# Nanobody variants against a plasmid stabilization system protein

The target was a plasmid stabilization system protein from Betaproteobacteria.

Target sequence: MSQARFLEEAEAEFLKEVQYYAGVQASGAERFRTAIEEATARALVFPMAGLSYIARTRRVFVKGYPFFLVYRLETGGIVVFAVVHESRGPGYWLSRAR

Starting nanobody, numbered sequentially along the chain: QVQLQESGGGLVQAGGSLRLSCAASGSSYIIFLMGWYRQAPGKEREFVAAITSGGSTYYADSVKGRFTISRDNAKNTVYLQMNSLKPEDTAVYYCAVREGIFYSPAYWGQGTQVTVSS

Co-folded model of the target and the binder:
């Protein structure tokens, strides 16, 4: 089983959005967390299936939400750099992917 | 700490079927990701199939259409139904799980032998 590692900034972004969806409706946090889990599983099982992206990264979309995960393959699994809202440009996370 | 117990391996003729089971103990959570890997003598361990807590399934191309993965979340048990078995499916089959999404370790079973005779 490959390893998935979220950078601290990516985990913080996930938790922020979990908190946002918890305030929208009952079960909102749980549904968002599940969508992130499914996106992470797709990237873990088939790391090359993600769409090629900038800075030697790949992205996988979070089904049902306006987010994608930015990740890179590494020995033993993947590293997730960011949980990105589709409307944001990449500049703020690029330094994480050095 | 999660412990895994595989069962259901054995000797079968080509074209036959086997069902593998893997029970996870030591977790009070529904496990995030459960799957099967296999290793034939002299070869590297390879991915076979995986299933998420939500029921999404993934298969290696070599087993699509022949193998079916399923799980029982109440028992934290994963199953692999293997149909239309071929001699090239002969391997030790390992159960593997990840409890959670972030920094949780992967856990591995001891393996169960599947032998497909021609």
């Amino acid at each position: 089983m490959s390893q998935a590692r979220f950078l601290e900034e990516a985990e913080a972004e996930f938790l922020k959005e979990v908190q946002y969806y918890a305030g929208v409706q009952a079960s909102g946090a749980e549904r968002f967390r599940t969508a992130i889990e499914e996106a992470t599983a797709r990237a873990l099982v088939f790391p090359m299936a993600g769409l090629s992206y900038i800075a030697r990264t790949r992205r996988v979309f979070v089904k049902g939400y306006p987010f994608f995960l930015v990740y890179r393959l590494e020995t033993g699994g993947i590293v997730v750099f960011a949980v990105v809202h589709e409307s944001r440009g990449p500049g703020y996370w690029l330094s994480r992917a050095r | 700490q999660v412990q895994l117990q595989e069962s259901g391996g054995g000797l079968v003729q080509a074209g036959g079927s086997l069902r593998l089971s893997c029970a996870a103990s030591g977790s009070s959570y529904i496990i995030f990701l459960m799957g099967w890997y296999r290793q034939a003598p002299g070869k590297e361990r390879e991915f076979v199939a995986a299933i998420t807590s939500g029921g999404s399934t993934y298969y290696a191309d070599s087993v699509k259409g022949r193998f079916t993965i399923s799980r029982d979340n109440a028992k934290n048990t994963v199953y692999l139904q293997m149909n239309s078995l071929k001699p090239e499916d002969t391997a030790v089959y390992y159960c593997a799980v990840r409890e959670g999404i972030f920094y949780s370790p992967a856990y591995w079973g001891q393996g169960t032998q599947v032998t497909v005779s021609s």

All structures and outcomes were computed rather than measured, with each effect judged at the predicted interface.

## 1. Tyr58, Tyr59 and Ile101

Swapping the nanobody's tyrosine 58 to histidine, tyrosine 59 to phenylalanine and isoleucine 101 to lysine was predicted to destabilize the complex greatly. No reliable pose emerged. Tyr58 had lain against target Ala41, Arg42, Val45 and Phe46, Tyr59 had grazed target Phe46, and Ile101 had rested on target Glu37. Lost packing was a plausible cause, and the starting design remained the current lead.

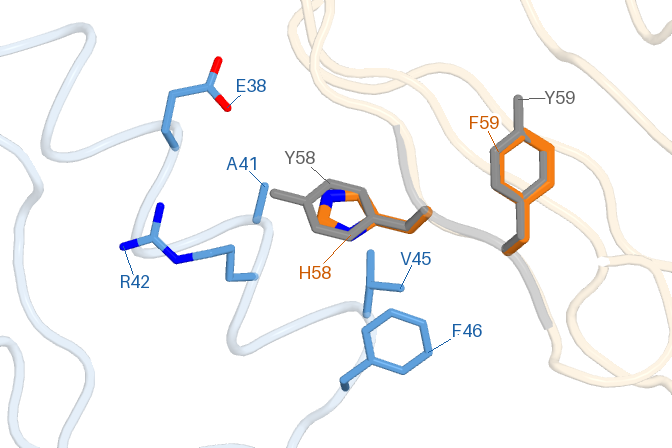
Tyrosine 58 to histidine and tyrosine 59 to phenylalanine, overlaid on the earlier pose near target Glu38, Ala41, Arg42, Val45 and Phe46, with old side chains gray, new ones orange and target residues blue. Each close-up shows one of several predicted models, with close polar atoms joined by dashes; the text goes by what most predictions agree on, which may be fewer bonds.

## 2. Ile101

Isoleucine 101 to leucine scored about level with the current lead. This CDR3 side chain kept target Glu37 and reached target Phe6 and Thr40, but the binder's Tyr103 lost its hydrogen bond to the target's Phe6 backbone. Gain and loss may have cancelled, and the swap was not kept.

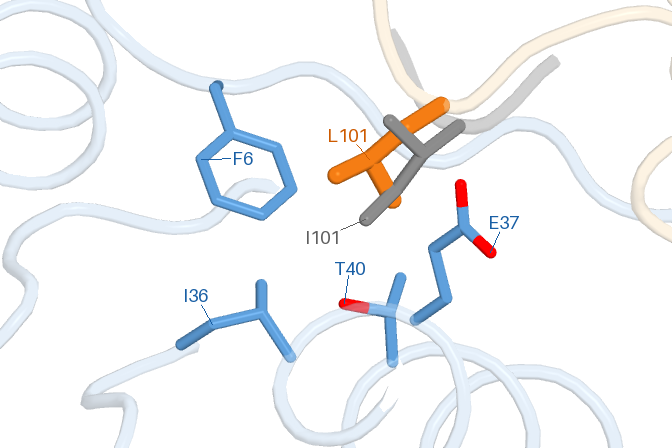
Isoleucine 101 to leucine, with target Phe6, Ile36, Glu37 and Thr40.

## 3. Ser56 and Arg98

Serine 56 to threonine with arginine 98 to leucine was expected to enhance affinity. Thr56 preserved the hydrogen bond to target Glu38, and Leu98 packed against target Met1 and Gln3 as arginine had. An uncharged, greasy side chain may have suited the methionine better, though neither swap was tested alone. This variant became the current lead.

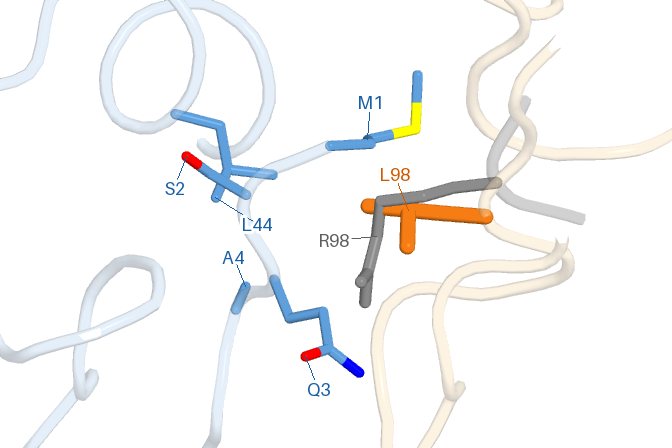
Arginine 98 to leucine, with target Met1, Ser2, Gln3, Ala4 and Leu44.

## 4. Tyr103 and Pro105

Tyrosine 103 to phenylalanine and proline 105 to phenylalanine came out far behind in the prediction, without a dependable pose. Tyr103 had only brushed target Phe6 and Glu11, and Pro105 target Gln3. Such light contacts did not explain the drop, though replacing proline may have disturbed CDR3's shape. Both swaps were discarded.

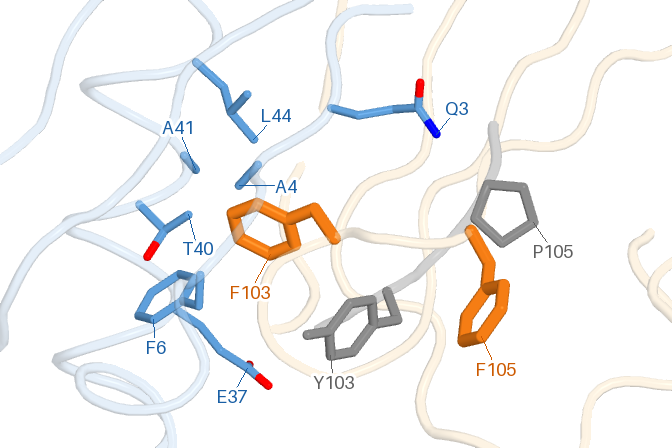
Tyrosine 103 and proline 105 to phenylalanine, overlaid on the earlier pose near target Gln3, Ala4, Phe6, Glu37, Thr40, Ala41 and Leu44.

## 5. Phe32 and Tyr58

With phenylalanine 32 to serine and tyrosine 58 to glutamine, the variant was expected to be a much weaker binder. Its placement was uncertain. Phe32 had covered target Glu37, Thr40, Ala41 and Leu44, and Tyr58 the adjoining patch through target Phe46. Smaller polar side chains probably could not replace the rings on this helical face, and the current lead stood.

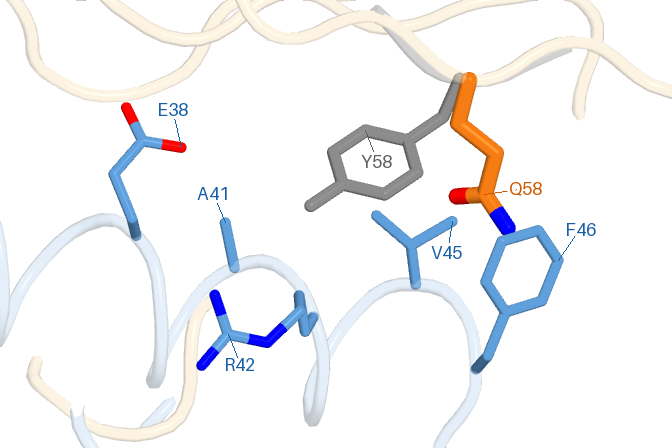
Tyrosine 58 to glutamine, overlaid on the earlier pose near target Glu38, Ala41, Arg42, Val45 and Phe46.

## 6. Leu33 and Gly35

Leucine 33 to methionine plus glycine 35 to phenylalanine left predicted affinity essentially unchanged. Position 33 moved from target Met1 to target Ala41, while Phe35 packed on the methionine that glycine had hardly reached. One CDR1 residue apparently took over from the other, and neither swap was retained.

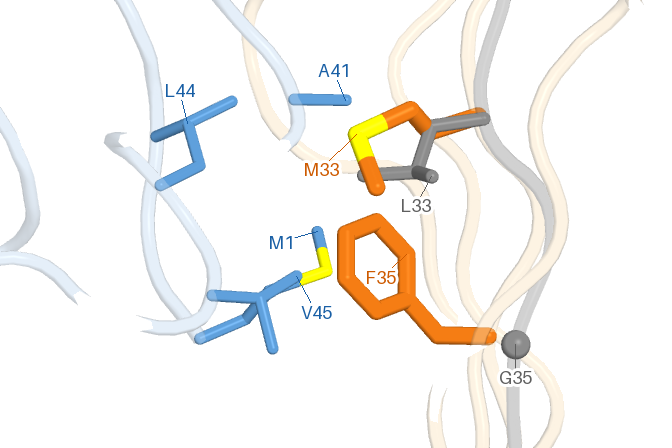
Leucine 33 to methionine and glycine 35 to phenylalanine, with target Met1, Ala41, Leu44 and Val45.

## 7. Gly55

Glycine 55 to arginine scored above the current lead and was carried forward. Glycine had skimmed target Glu38, whereas arginine made no persistent target contact, so the contacts did not explain the gain. Longer-range attraction to the target's Glu37 and Glu38 was one possibility.

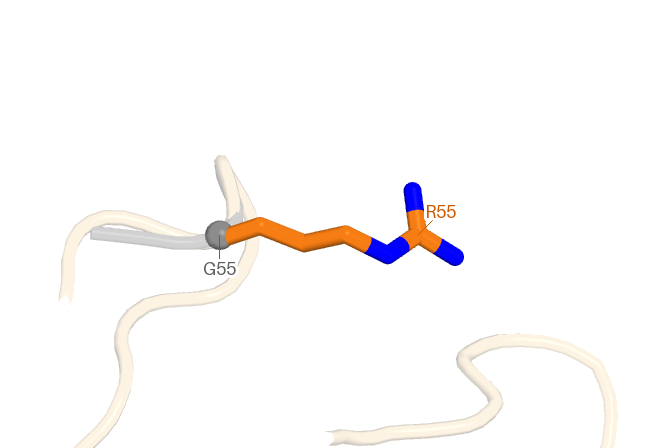
Glycine 55 to arginine, with no target residue near enough to draw.

## 8. Phe32, Gly54 and Ile101

Phenylalanine 32 to methionine, glycine 54 to aspartate and isoleucine 101 to valine were together expected to reduce affinity sharply. No trustworthy pose was found. The swaps removed the ring from the target helix, put negative charge where glycine had bordered target Glu38, and shortened a side chain that had met target Phe14 and Glu37. Any could have mattered, and none was kept.

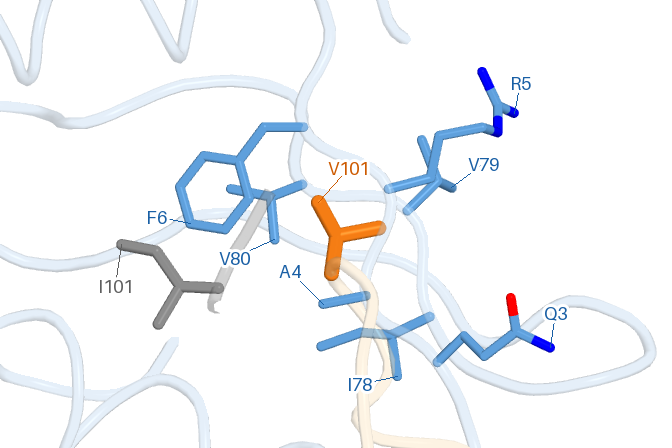
Isoleucine 101 to valine, overlaid on the earlier pose near target Gln3, Ala4, Arg5, Phe6, Ile78, Val79 and Val80.

## 9. Ile101 and Pro105

The variant combining isoleucine 101 to leucine with proline 105 to arginine scored below the current lead and was dropped. Leu101 kept target Glu37 but traded target Phe14 for Phe6 and Thr40. Arg105, like proline, scarcely met target Gln3, and the binder's Ala106 gained target Met1. Leucine had been neutral earlier, which cast suspicion on the arginine.

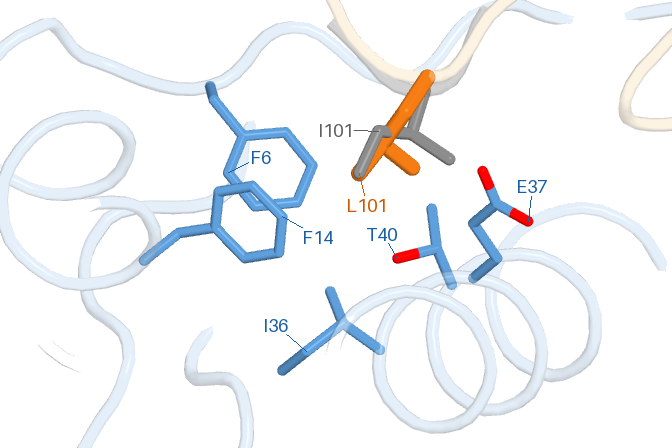
Isoleucine 101 to leucine, with target Phe6, Phe14, Ile36, Glu37 and Thr40.

## 10. Ser53 and Tyr58

Serine 53 to aspartate alongside tyrosine 58 to histidine was predicted to destabilize the complex severely. The variant had no credible pose and was set aside. Ser53 had hydrogen-bonded to target Glu37, which aspartate would likely repel, and histidine offered less surface for the target's Ala41, Arg42, Val45 and Phe46.

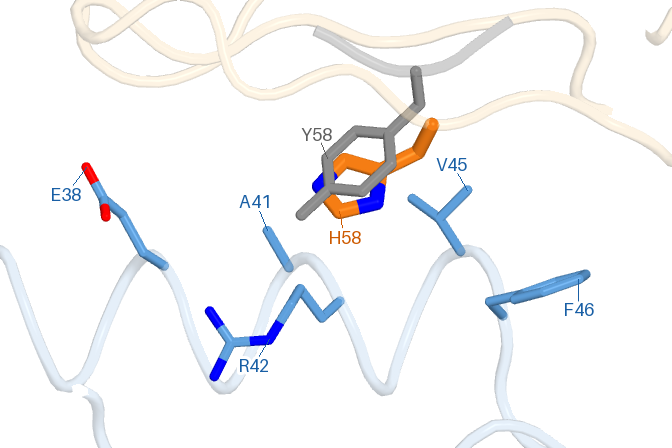
Tyrosine 58 to histidine, with target Glu38, Ala41, Arg42, Val45 and Phe46.

## 11. Gly35 and Thr56

Glycine 35 to arginine and threonine 56 to leucine scored far below the current lead, which stayed in place. The pose was unresolved. Leucine could not reproduce Thr56's hydrogen bond to target Glu38. Position 35, beside target Met1, had accommodated phenylalanine, so any trouble there may have come from charge more than bulk.

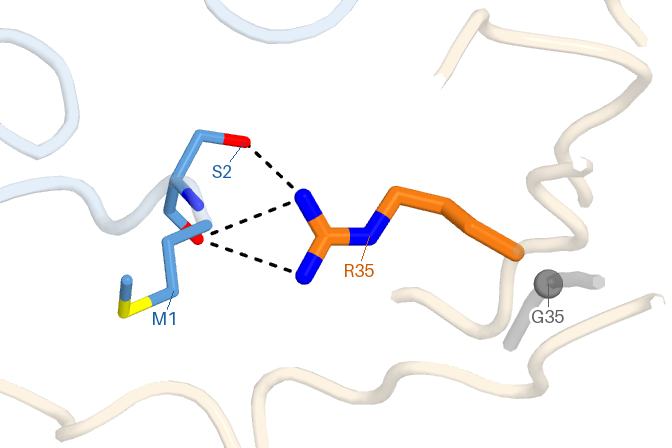
Glycine 35 to arginine, with target Met1 and Ser2.

## 12. Pro105

On its own, proline 105 to arginine came out behind in the prediction and was not adopted. Contact with target Gln3 stayed marginal, but the binder's Ile101 left target Phe14 for Phe6 and Thr40, and its Ala106 gained target Met1. These shifts echoed variant 9, suggesting that proline helped position CDR3.

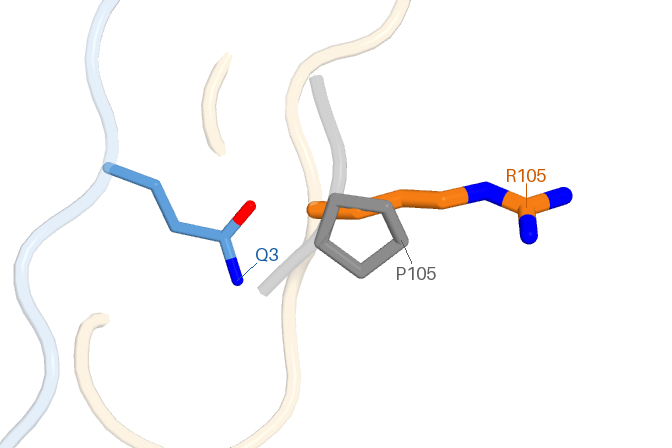
Proline 105 to arginine, with target Gln3.

## 13. Ser53 and Ile101

Serine 53 to arginine with isoleucine 101 to leucine was predicted to stabilize the complex, and became the current lead. Arg53 replaced a hydrogen bond to target Glu37 with a salt bridge, despite the like charge of target Arg33 nearby. Leu101 added target Phe6 and Thr40 while holding Phe14 and Glu37. The binder's Tyr103 regained its bond to the target's Phe6 backbone, and its Ala106 met target Met1. Charge pairing and broader packing may both have helped.

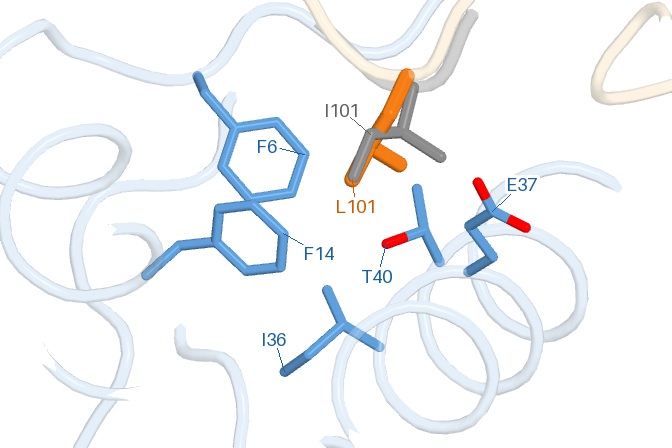
Isoleucine 101 to leucine, with target Phe6, Phe14, Ile36, Glu37 and Thr40.

## 14. Ala50 and Ser104

A much weaker binder was expected from alanine 50 to leucine and serine 104 to threonine. No convincing pose remained. Ala50 had lightly touched target Val45, and Ser104 target Gln3, which explained little, though larger side chains may have caused crowding. Neither swap went forward.

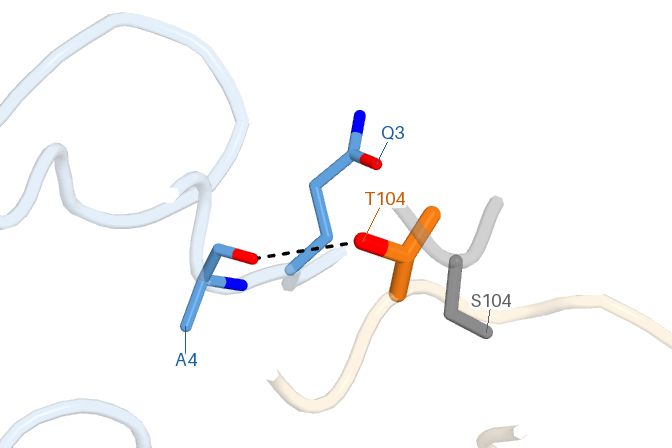
Serine 104 to threonine, with target Gln3 and Ala4.

## 15. Gly54, Ala96 and Phe102

Glycine 54 to serine, alanine 96 to serine and phenylalanine 102 to isoleucine came out ahead in the prediction. Ser54 turned a faint contact with target Glu38 into a hydrogen bond. Ser96 kept packing on target Met1 and bonded to its backbone. Ile102 retained target Phe6, Glu11 and Phe14, although the binder's Tyr103 lost its backbone bond. The new hydroxyls may have outweighed that loss, but no swap was isolated. All three entered the current lead.

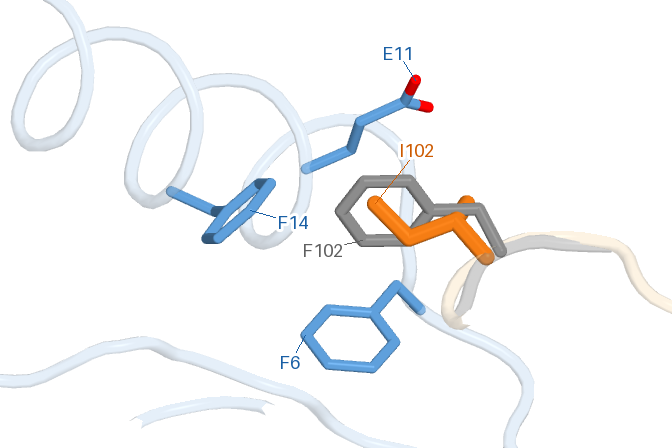
Phenylalanine 102 to isoleucine, with target Phe6, Glu11 and Phe14.

## 16. Tyr59

Tyrosine 59 to tryptophan made no appreciable difference to predicted affinity and was not kept. Both rings only grazed target Phe46, so the extra surface apparently went unused.

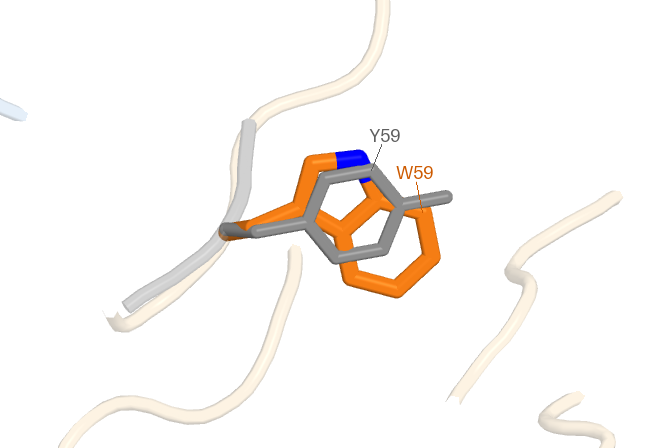
Tyrosine 59 to tryptophan, with no target residue near enough to draw.

## 17. Leu98 and Leu101

Leucine 98 to proline with leucine 101 to isoleucine was expected to reduce affinity greatly. Pro98 held target Met1 but lost Gln3. Ile101 kept target Glu37 and gained Ile36, but lost Phe6, Phe14 and Thr40. The binder's Leu33 picked up target Ala41 and Leu44 as its Phe32 lost Ala41. Since isoleucine had served in earlier leads, proline may have distorted CDR3. The current lead was unchanged.

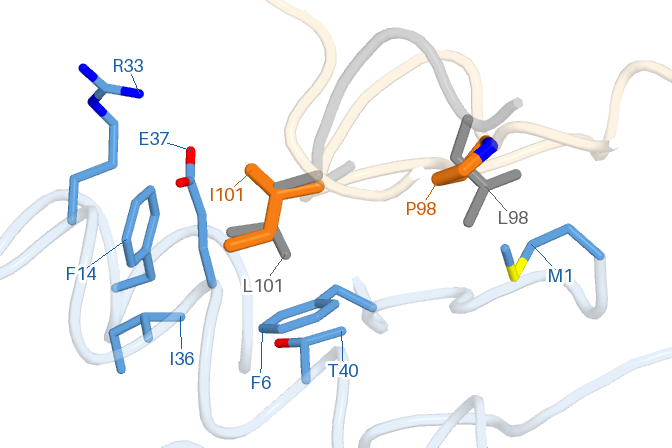
Leucine 101 to isoleucine and leucine 98 to proline, with target Met1, Phe6, Phe14, Arg33, Ile36, Glu37 and Thr40.

## What the predictions favored

Variant 15 was the best overall and scored far above the start, with a confidently predicted interface. It carried Arg53, Ser54, Arg55, Thr56, Ser96, Leu98, Leu101 and Ile102.

Final sequence: QVQLQESGGGLVQAGGSLRLSCAASGSSYIIFLMGWYRQAPGKEREFVAAITRSRTTYYADSVKGRFTISRDNAKNTVYLQMNSLKPEDTAVYYCSVLEGLIYSPAYWGQGTQVTVSS

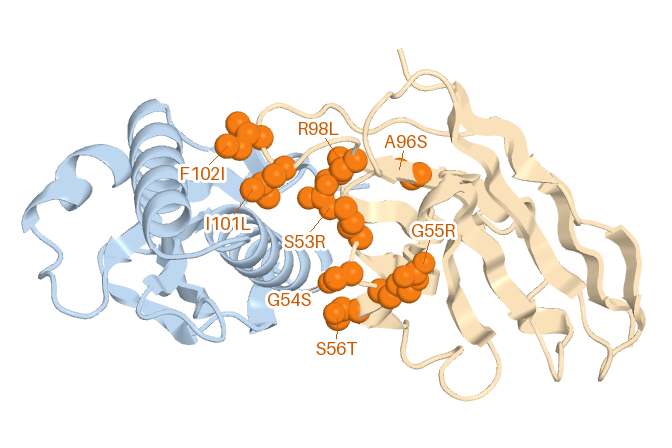
The whole final complex, with the target pale blue, the binder pale orange and side chains differing from the start as orange spheres.

The predictions favored aromatic rings at binder positions 32 and 58, covering the target helix from Glu37 to Phe46. For the target's acidic Glu37 and Glu38, they favored hydroxyls at binder positions 52, 54 and 56 and arginine at 53, with another arginine nearby at 55. Aliphatic side chains at binder positions 101 and 102 suited target Phe6 and Phe14. Target Met1 was met by the binder's Leu33, Tyr37, Leu98, Ala106 and Trp108, with its Ser96 bonding to the backbone.

The clearest swap to avoid was proline 105 to arginine. Also disfavored, though only tested in combinations, were replacing the rings at 32 or 58, aspartate at 53 or 54, arginine at 35, leucine at 56, proline at 98 and added bulk at 50 or 104.